The target is a PqqD family protein from Lachnospiraceae.

Target sequence: MEIKMTRKGDFVLRQIADEYVLIPYGATAEKMNQVLTLSETAAFIYEQTGDAVSAKEIAKRLGKAYDMPAEEVQEDVNAVLETFRNYGILERV

Starting minibinder sequence: MTEEEGIEALDEFFELYDEAVELYKKLKKGKTKDPKILKRLNEVREELIEANEQIAIYYKSLGVDALELFKMKVEKVEEMYQEILNN

The predicted pose of the binder on its target:
């Protein structure tokens, strides 16, 4: 099954010094008013989710960016996407 | 304060912070303190303080306090500015 994700909730993603942070706004801030800190890899994956992109496509993009075969990063991509879904910041399309 | 205004204030804050960091790097690399770059850094510092105030107003309108992150970044820019003035 091809997994496609889209963004859920109101966040801005910013790099601040050596960290990546998701900052809630709008209704999301009323429910959770805390920053979500992401690794560089997790931030890259989150950035790819803007247009309901499949996990397979994200692994291709991540592999290209880091000069690695997509198959070597696929499990990591899947785990990060599952974590995001569990936190409620992504939803399956 | 509207949601669009809140998002604009957030985006402006980070754009100003990024500019402050870049101006700071230019001043650290130069042999002398270029007065045009120093003036711009102070302007960015002042605009950052104002953006932070708008962010605080926005989050207050939602019934919560602004994240500590913003205060910490304003303090960082202030430290950078004072370092340049003292060296």
């Amino acid at each position: 099954m091809e997994i496609k994700m889209t963004r859920k909730g109101d966040f801005v993603l910013r790099q601040i010094a050596d960290e990546y942070v998701l900052i809630p706004y709008g209704a999301t801030a009323e429910k959770m008013n805390q920053v979500l800190t992401l690794s560089e890899t997790a931030a890259f994956i989150y950035e790819q989710t803007g247009d309901a992109v499949s996990a397979k496509e994200i692994a291709k993009r991540l592999g290209k960016a880091y000069d690695m075969p997509a198959e070597e990063v696929q499990e990591d991509v899947n785990a990060v996407l599952e974590t995001f879904r569990n936190y409620g910041i992504l939803e399956r399309v | 304060m509207t949601e669009e205004e809140g998002i604009e204030a957030l985006d402006e804050f980070f754009e100003l912070y990024d500019e402050a960091v870049e101006l700071y790097k230019k001043l650290k690399k130069g042999k002398t303190k270029d007065p045009k770059i120093l003036k711009r850094l102070n302007e960015v510092r002042e605009e950052l303080i104002e953006a932070n105030e708008q962010i605080a107003i926005y989050y207050k309108s939602l019934g919560v306090d602004a994240l500590e992150l913003f205060k910490m970044k304003v303090e960082k820019v202030e430290e950078m500015y004072q370092e340049i003035l003292n060296n």

No experiment stands behind the structures or binding outcomes here; all are computed predictions.

## Candidate 1

The likely effect of three binder substitutions, D to A at position 11, Y to N at position 58 and L to F at position 62, is that binding gets much weaker. Originally, D11 forms a salt bridge with target R14, Y58 hydrogen-bonds to the backbone of target G26, and L62 only grazes the target. The variant has no reliable placement. Losing those polar contacts may be responsible, but no substitution is isolated. The starting sequence remains the working design.

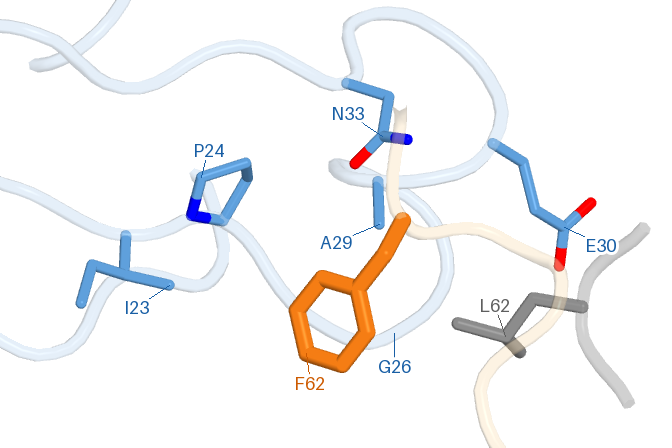
L to F at position 62, overlaid on the earlier pose, with the old side chain gray, the new one orange, and target residues including G26, A29 and E30 blue. Throughout, dashed lines are the polar contacts of just the one model drawn; only those that persist from model to model count as bonds in the text.

## Candidate 2

The predicted effect on affinity of V to M at position 64 is detrimental. This loop valine lightly touches target A29 and N33. With methionine the binding geometry is uncertain, so a poor fit for the longer side chain is only an inference.

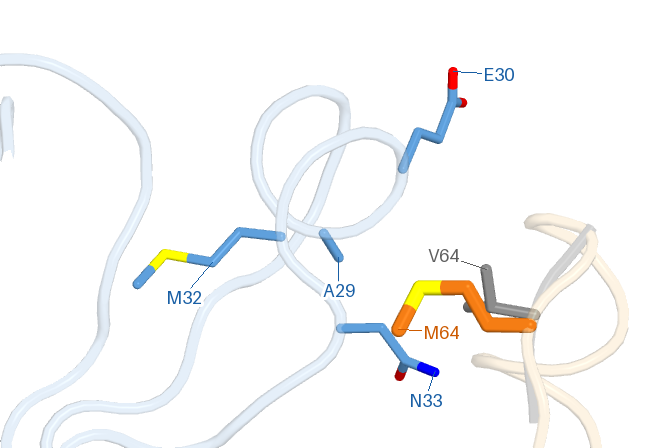
V to M at position 64, with target A29, E30, M32 and N33.

## Candidate 3

All told, the variant with E to M at position 3 is predicted to bind more weakly. E3, in helix 1, lies against target Y25, while the variant cannot be placed with confidence. This spot near the binder's N-terminus may prefer an acidic side chain to a hydrophobic one.

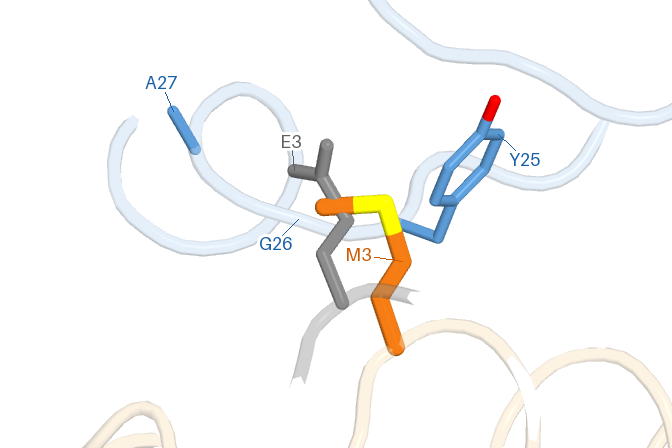
E to M at position 3, with target Y25, G26 and A27.

## Candidate 4

For V to Y at position 64, computed affinity declines from the working design. A large aromatic ring replaces the small side chain beside target A29 and N33, and no dependable complex emerges. As with methionine, bulk is a plausible cause.

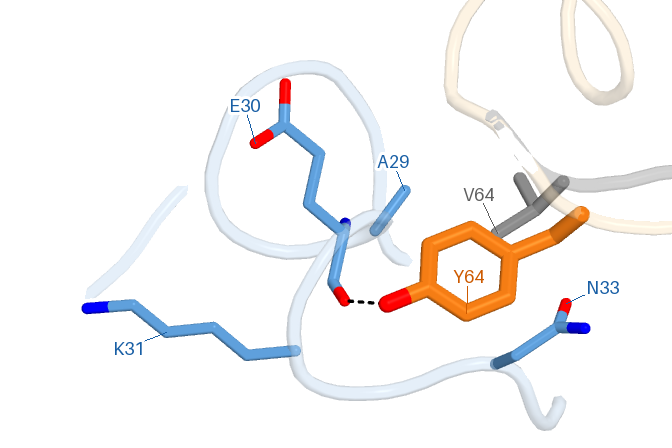
V to Y at position 64, with target A29, E30, K31 and N33.

## Candidate 5

With I to F at position 7, modelled binding appears diminished. I7 rests against target Y25 from helix 1. Two aromatic rings can pack well together, but they need suitable spacing, which may be lacking here. The new contacts are too uncertain to tell.

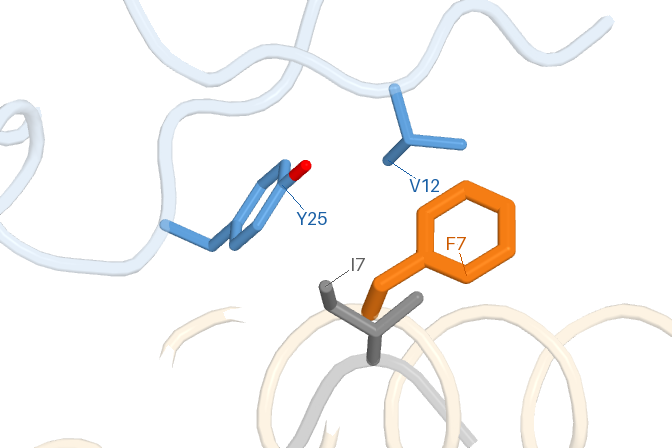
I to F at position 7, with target V12 and Y25.

## Candidate 6

Combining E to W at position 3, L to K at position 62 and V to I at position 64 gives a predicted loss in binding. The original residues meet target Y25 and brush the stretch from G26 to N33; their replacements have no trustworthy placement. The result echoes earlier losses at positions 3 and 64, though blame cannot be divided.

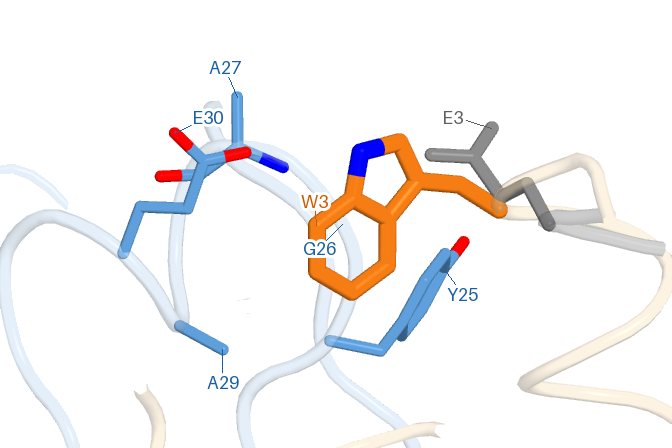
E to W at position 3, overlaid on the earlier pose, with target residues including Y25, G26 and A27.

## Candidate 7

The likely effect of L to P at position 67 is that binding gets stronger. In the loop before helix 3, leucine contacts target N33 and Q34, whereas proline sits against V35 on a target strand. Proline restricts the backbone and may hold the loop against this hydrophobic residue. Although binder L69 loses its contact with target I23, this becomes the working design.

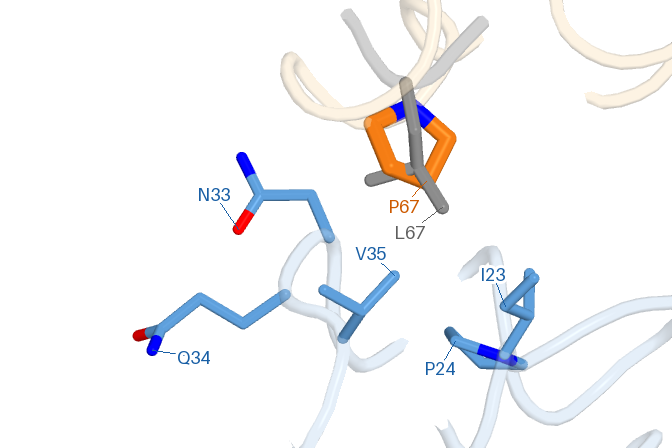
L to P at position 67, with target residues including N33, Q34 and V35.

## Candidate 8

The expected effect on affinity of F to V at position 14 is strongly beneficial. Phenylalanine, in helix 1, spans target R14, I16 and I23. Valine keeps only I16, while binder Y17 gains a contact with target A17. The smaller side chain may let the helix settle more closely against the target, so a residue that touches more is not necessarily a better fit. The substitution is carried forward.

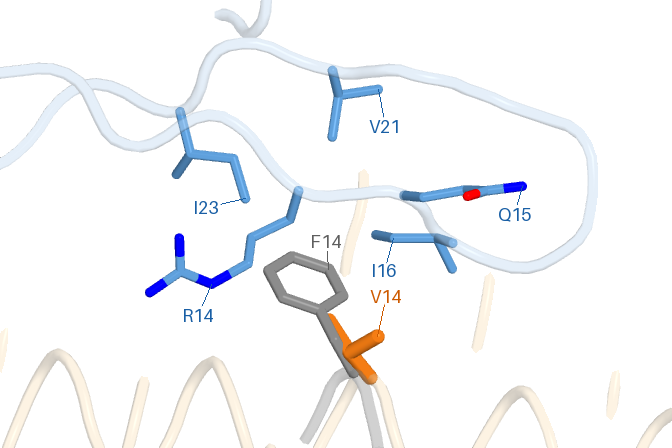
F to V at position 14, with target residues including R14, I16 and I23.

## Candidate 9

All told, the variant with Y to I at position 17, D to I at position 18 and F to Y at position 70 is predicted to bind far more weakly. In the working design, Y17 covers target I16 and A17, D18 hydrogen-bonds to the A17 backbone, and F70 meets target I23. Isoleucine's side chain cannot make that hydrogen bond, and tyrosine adds a hydroxyl at a hydrophobic contact. Either could matter, but the substitutions come together and the variant's arrangement is unresolved.

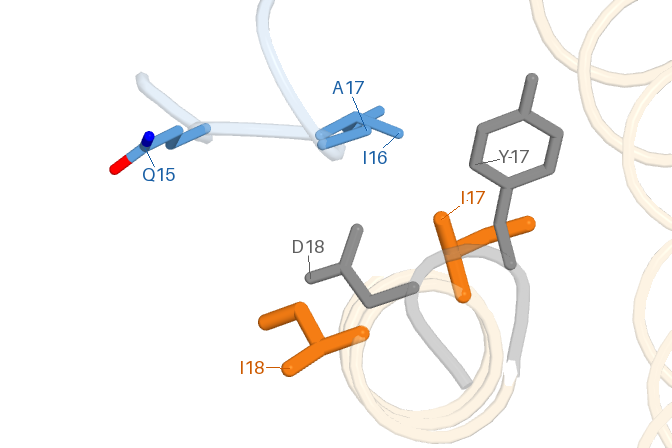
Y to I at position 17 and D to I at position 18, with target Q15, I16 and A17.

## Candidate 10

For L to F at position 10, computed affinity shows no real departure from the working design. From helix 1, leucine just reaches target V12 and I23, and phenylalanine presses on both. The fuller contact brings no evident advantage, so L10 stays.

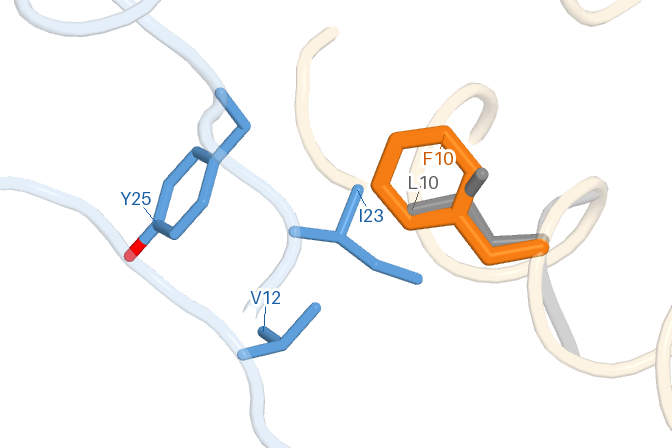
L to F at position 10, with target V12, I23 and Y25.

## Candidate 11

With D to W at position 18, Y to L at position 58 and A to L at position 66, modelled binding appears greatly diminished. D18 and Y58 hydrogen-bond to the target backbone at A17 and G26, while loop residue A66 skims target N33. No convincing complex is found for the variant. Positions 18 and 58 have each figured in an earlier large loss, which suggests that their hydrogen bonds matter, without isolating either.

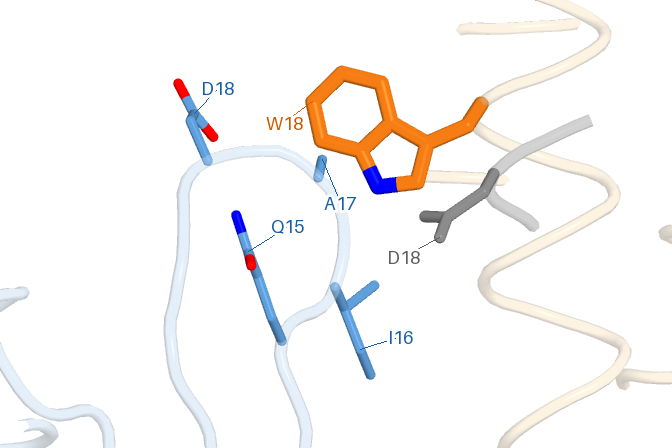
D to W at binder position 18, with the target's Q15, I16, A17 and D18.

## Candidate 12

For E to K at position 68, the predicted result is parity with the working design. Glutamate, at the start of helix 3, has no consistent target contact, and lysine only brushes target N33. The charge reversal is probably too peripheral to matter and is not kept.

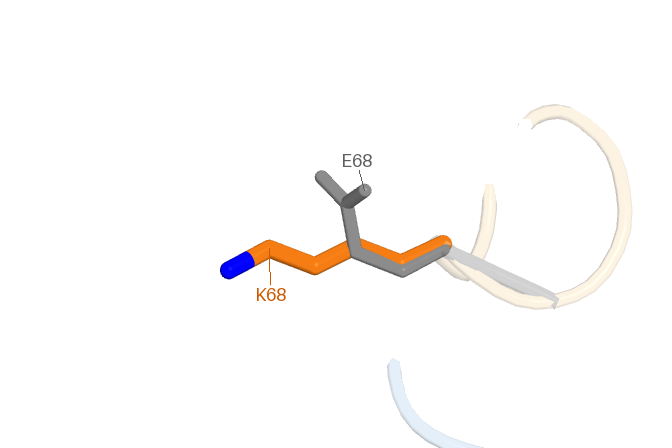
E to K at position 68, with no target residue close enough to be drawn.

## Candidate 13

The likely effect of V to Y at position 64, now alongside V14 and P67, is that binding gets much weaker. Both side chains lie against target E30, so the contacts do not explain the loss. Tyrosine has fared poorly in two backgrounds, suggesting that this loop position suits a compact residue.

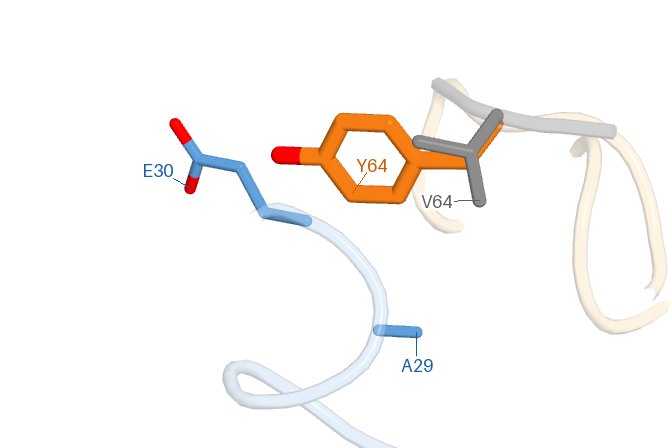
V to Y at position 64, with target A29 and E30.

## Candidate 14

Taken together, E to D at position 3, L to Y at position 69 and E to N at position 78 have a beneficial effect on predicted affinity. D3 preserves the contact with target Y25, and position 78 has no lasting target contact either way. In helix 3, Y69 retains leucine's contacts with target V21 and V35, reaches I16 and hydrogen-bonds to E19. Binder P67 also gains target Q34, and binder F70 gains target V35.

Tyrosine's ring and hydroxyl suit a hydrophobic patch with an acidic edge, which offers a plausible explanation, but Y69 is never tested alone. All three substitutions enter the working design.

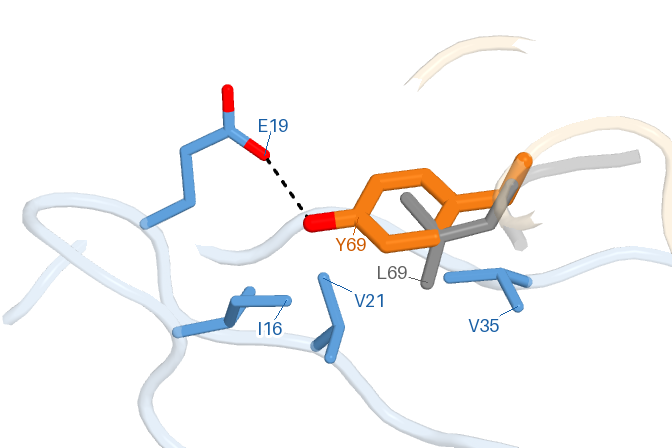
L to Y at position 69, with target I16, E19, V21 and V35.

## Candidate 15

All told, the variant with L to R at position 62 is expected to bind about as well as the working design. Leucine, in helix 2, rests on target G26, while arginine only grazes G26 and E30. No salt bridge appears despite the nearby glutamate, and L62 is retained.

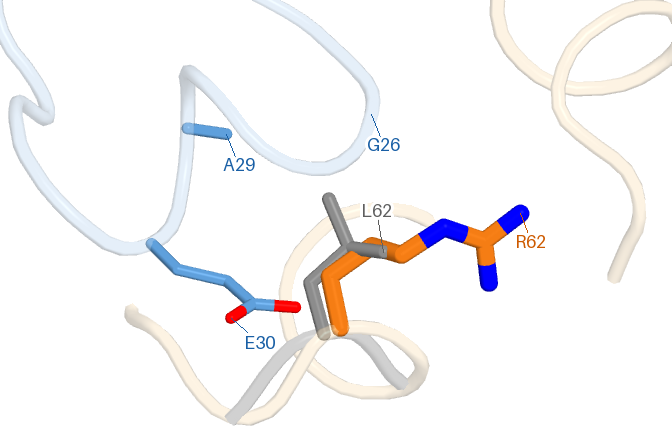
L to R at position 62, with target G26, A29 and E30.

## Candidate 16

For V to I at position 14, computed affinity stays about level with the working design. Isoleucine keeps the contact with target I16 and adds target R14. The site seems to accept either branched aliphatic residue, having done much worse with phenylalanine. Valine stays.

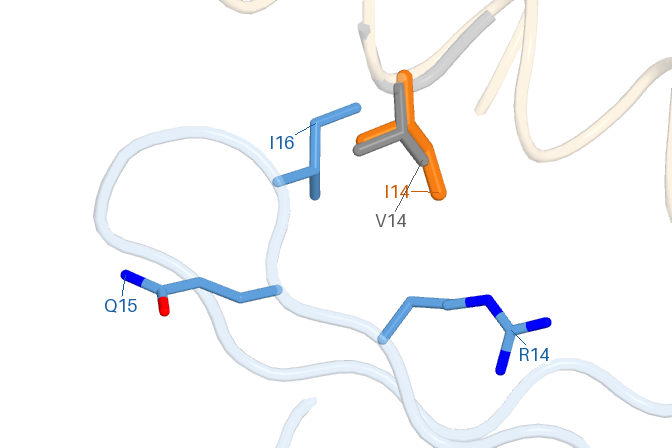
V to I at position 14, with target R14, Q15 and I16.

## Candidate 17

With Y to H at position 17, modelled binding appears essentially unaffected. The smaller ring still meets target I16 but gives up A17. That suggests the A17 contact is dispensable here and unlikely by itself to explain the gain in candidate 8. Y17 is kept.

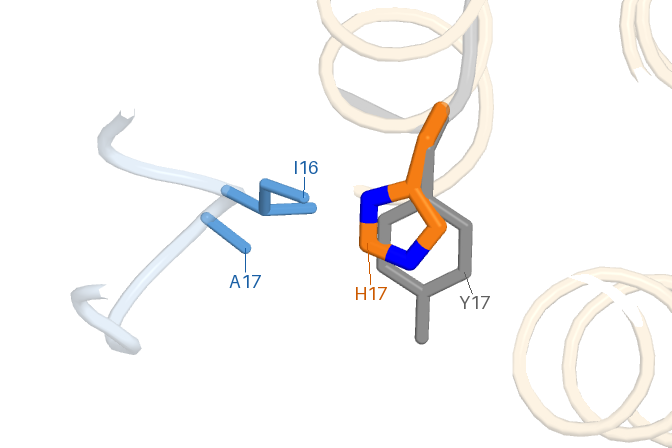
Y to H at position 17, with target I16 and A17.

## What the predictions favor

The best design overall is candidate 14, predicted to bind far more strongly than the start through a confidently modelled interface. It differs from the start in carrying D3, V14, P67, Y69 and N78.

Final sequence: MTDEEGIEALDEFVELYDEAVELYKKLKKGKTKDPKILKRLNEVREELIEANEQIAIYYKSLGVDAPEYFKMKVEKVNEMYQEILNN

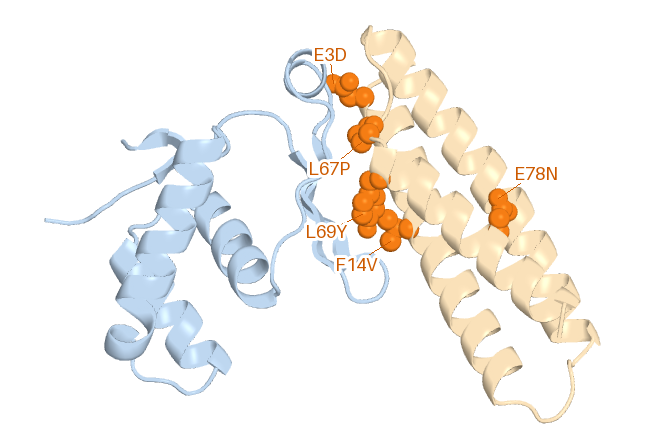
The whole final complex, with the target pale blue, the binder pale orange and the side chains that differ from the start as orange spheres.

The predictions favor a binder that covers the target's hydrophobic strand residues V12, I16, V21, I23 and V35 with well-sized side chains. The clearest preferences are valine or isoleucine at binder position 14 and proline at 67. Around them, the favored design has isoleucine at 7, leucine or phenylalanine at 10, tyrosine or histidine at 17, and aromatic rings at 69 and 70.

Polar contacts frame this patch, though none is tested alone. Binder D11 pairs with target R14, and binder Y69 and K73 engage target E19. Binder D18, Y58 and Y59 hydrogen-bond to the target backbone at A17, G26 and P24, respectively.

The predictions also favor keeping an acidic residue at position 3 and valine at 64. They argue against phenylalanine at 7 or 14, methionine or tyrosine at 64, and combinations that strip the polar groups from positions 11, 18 or 58.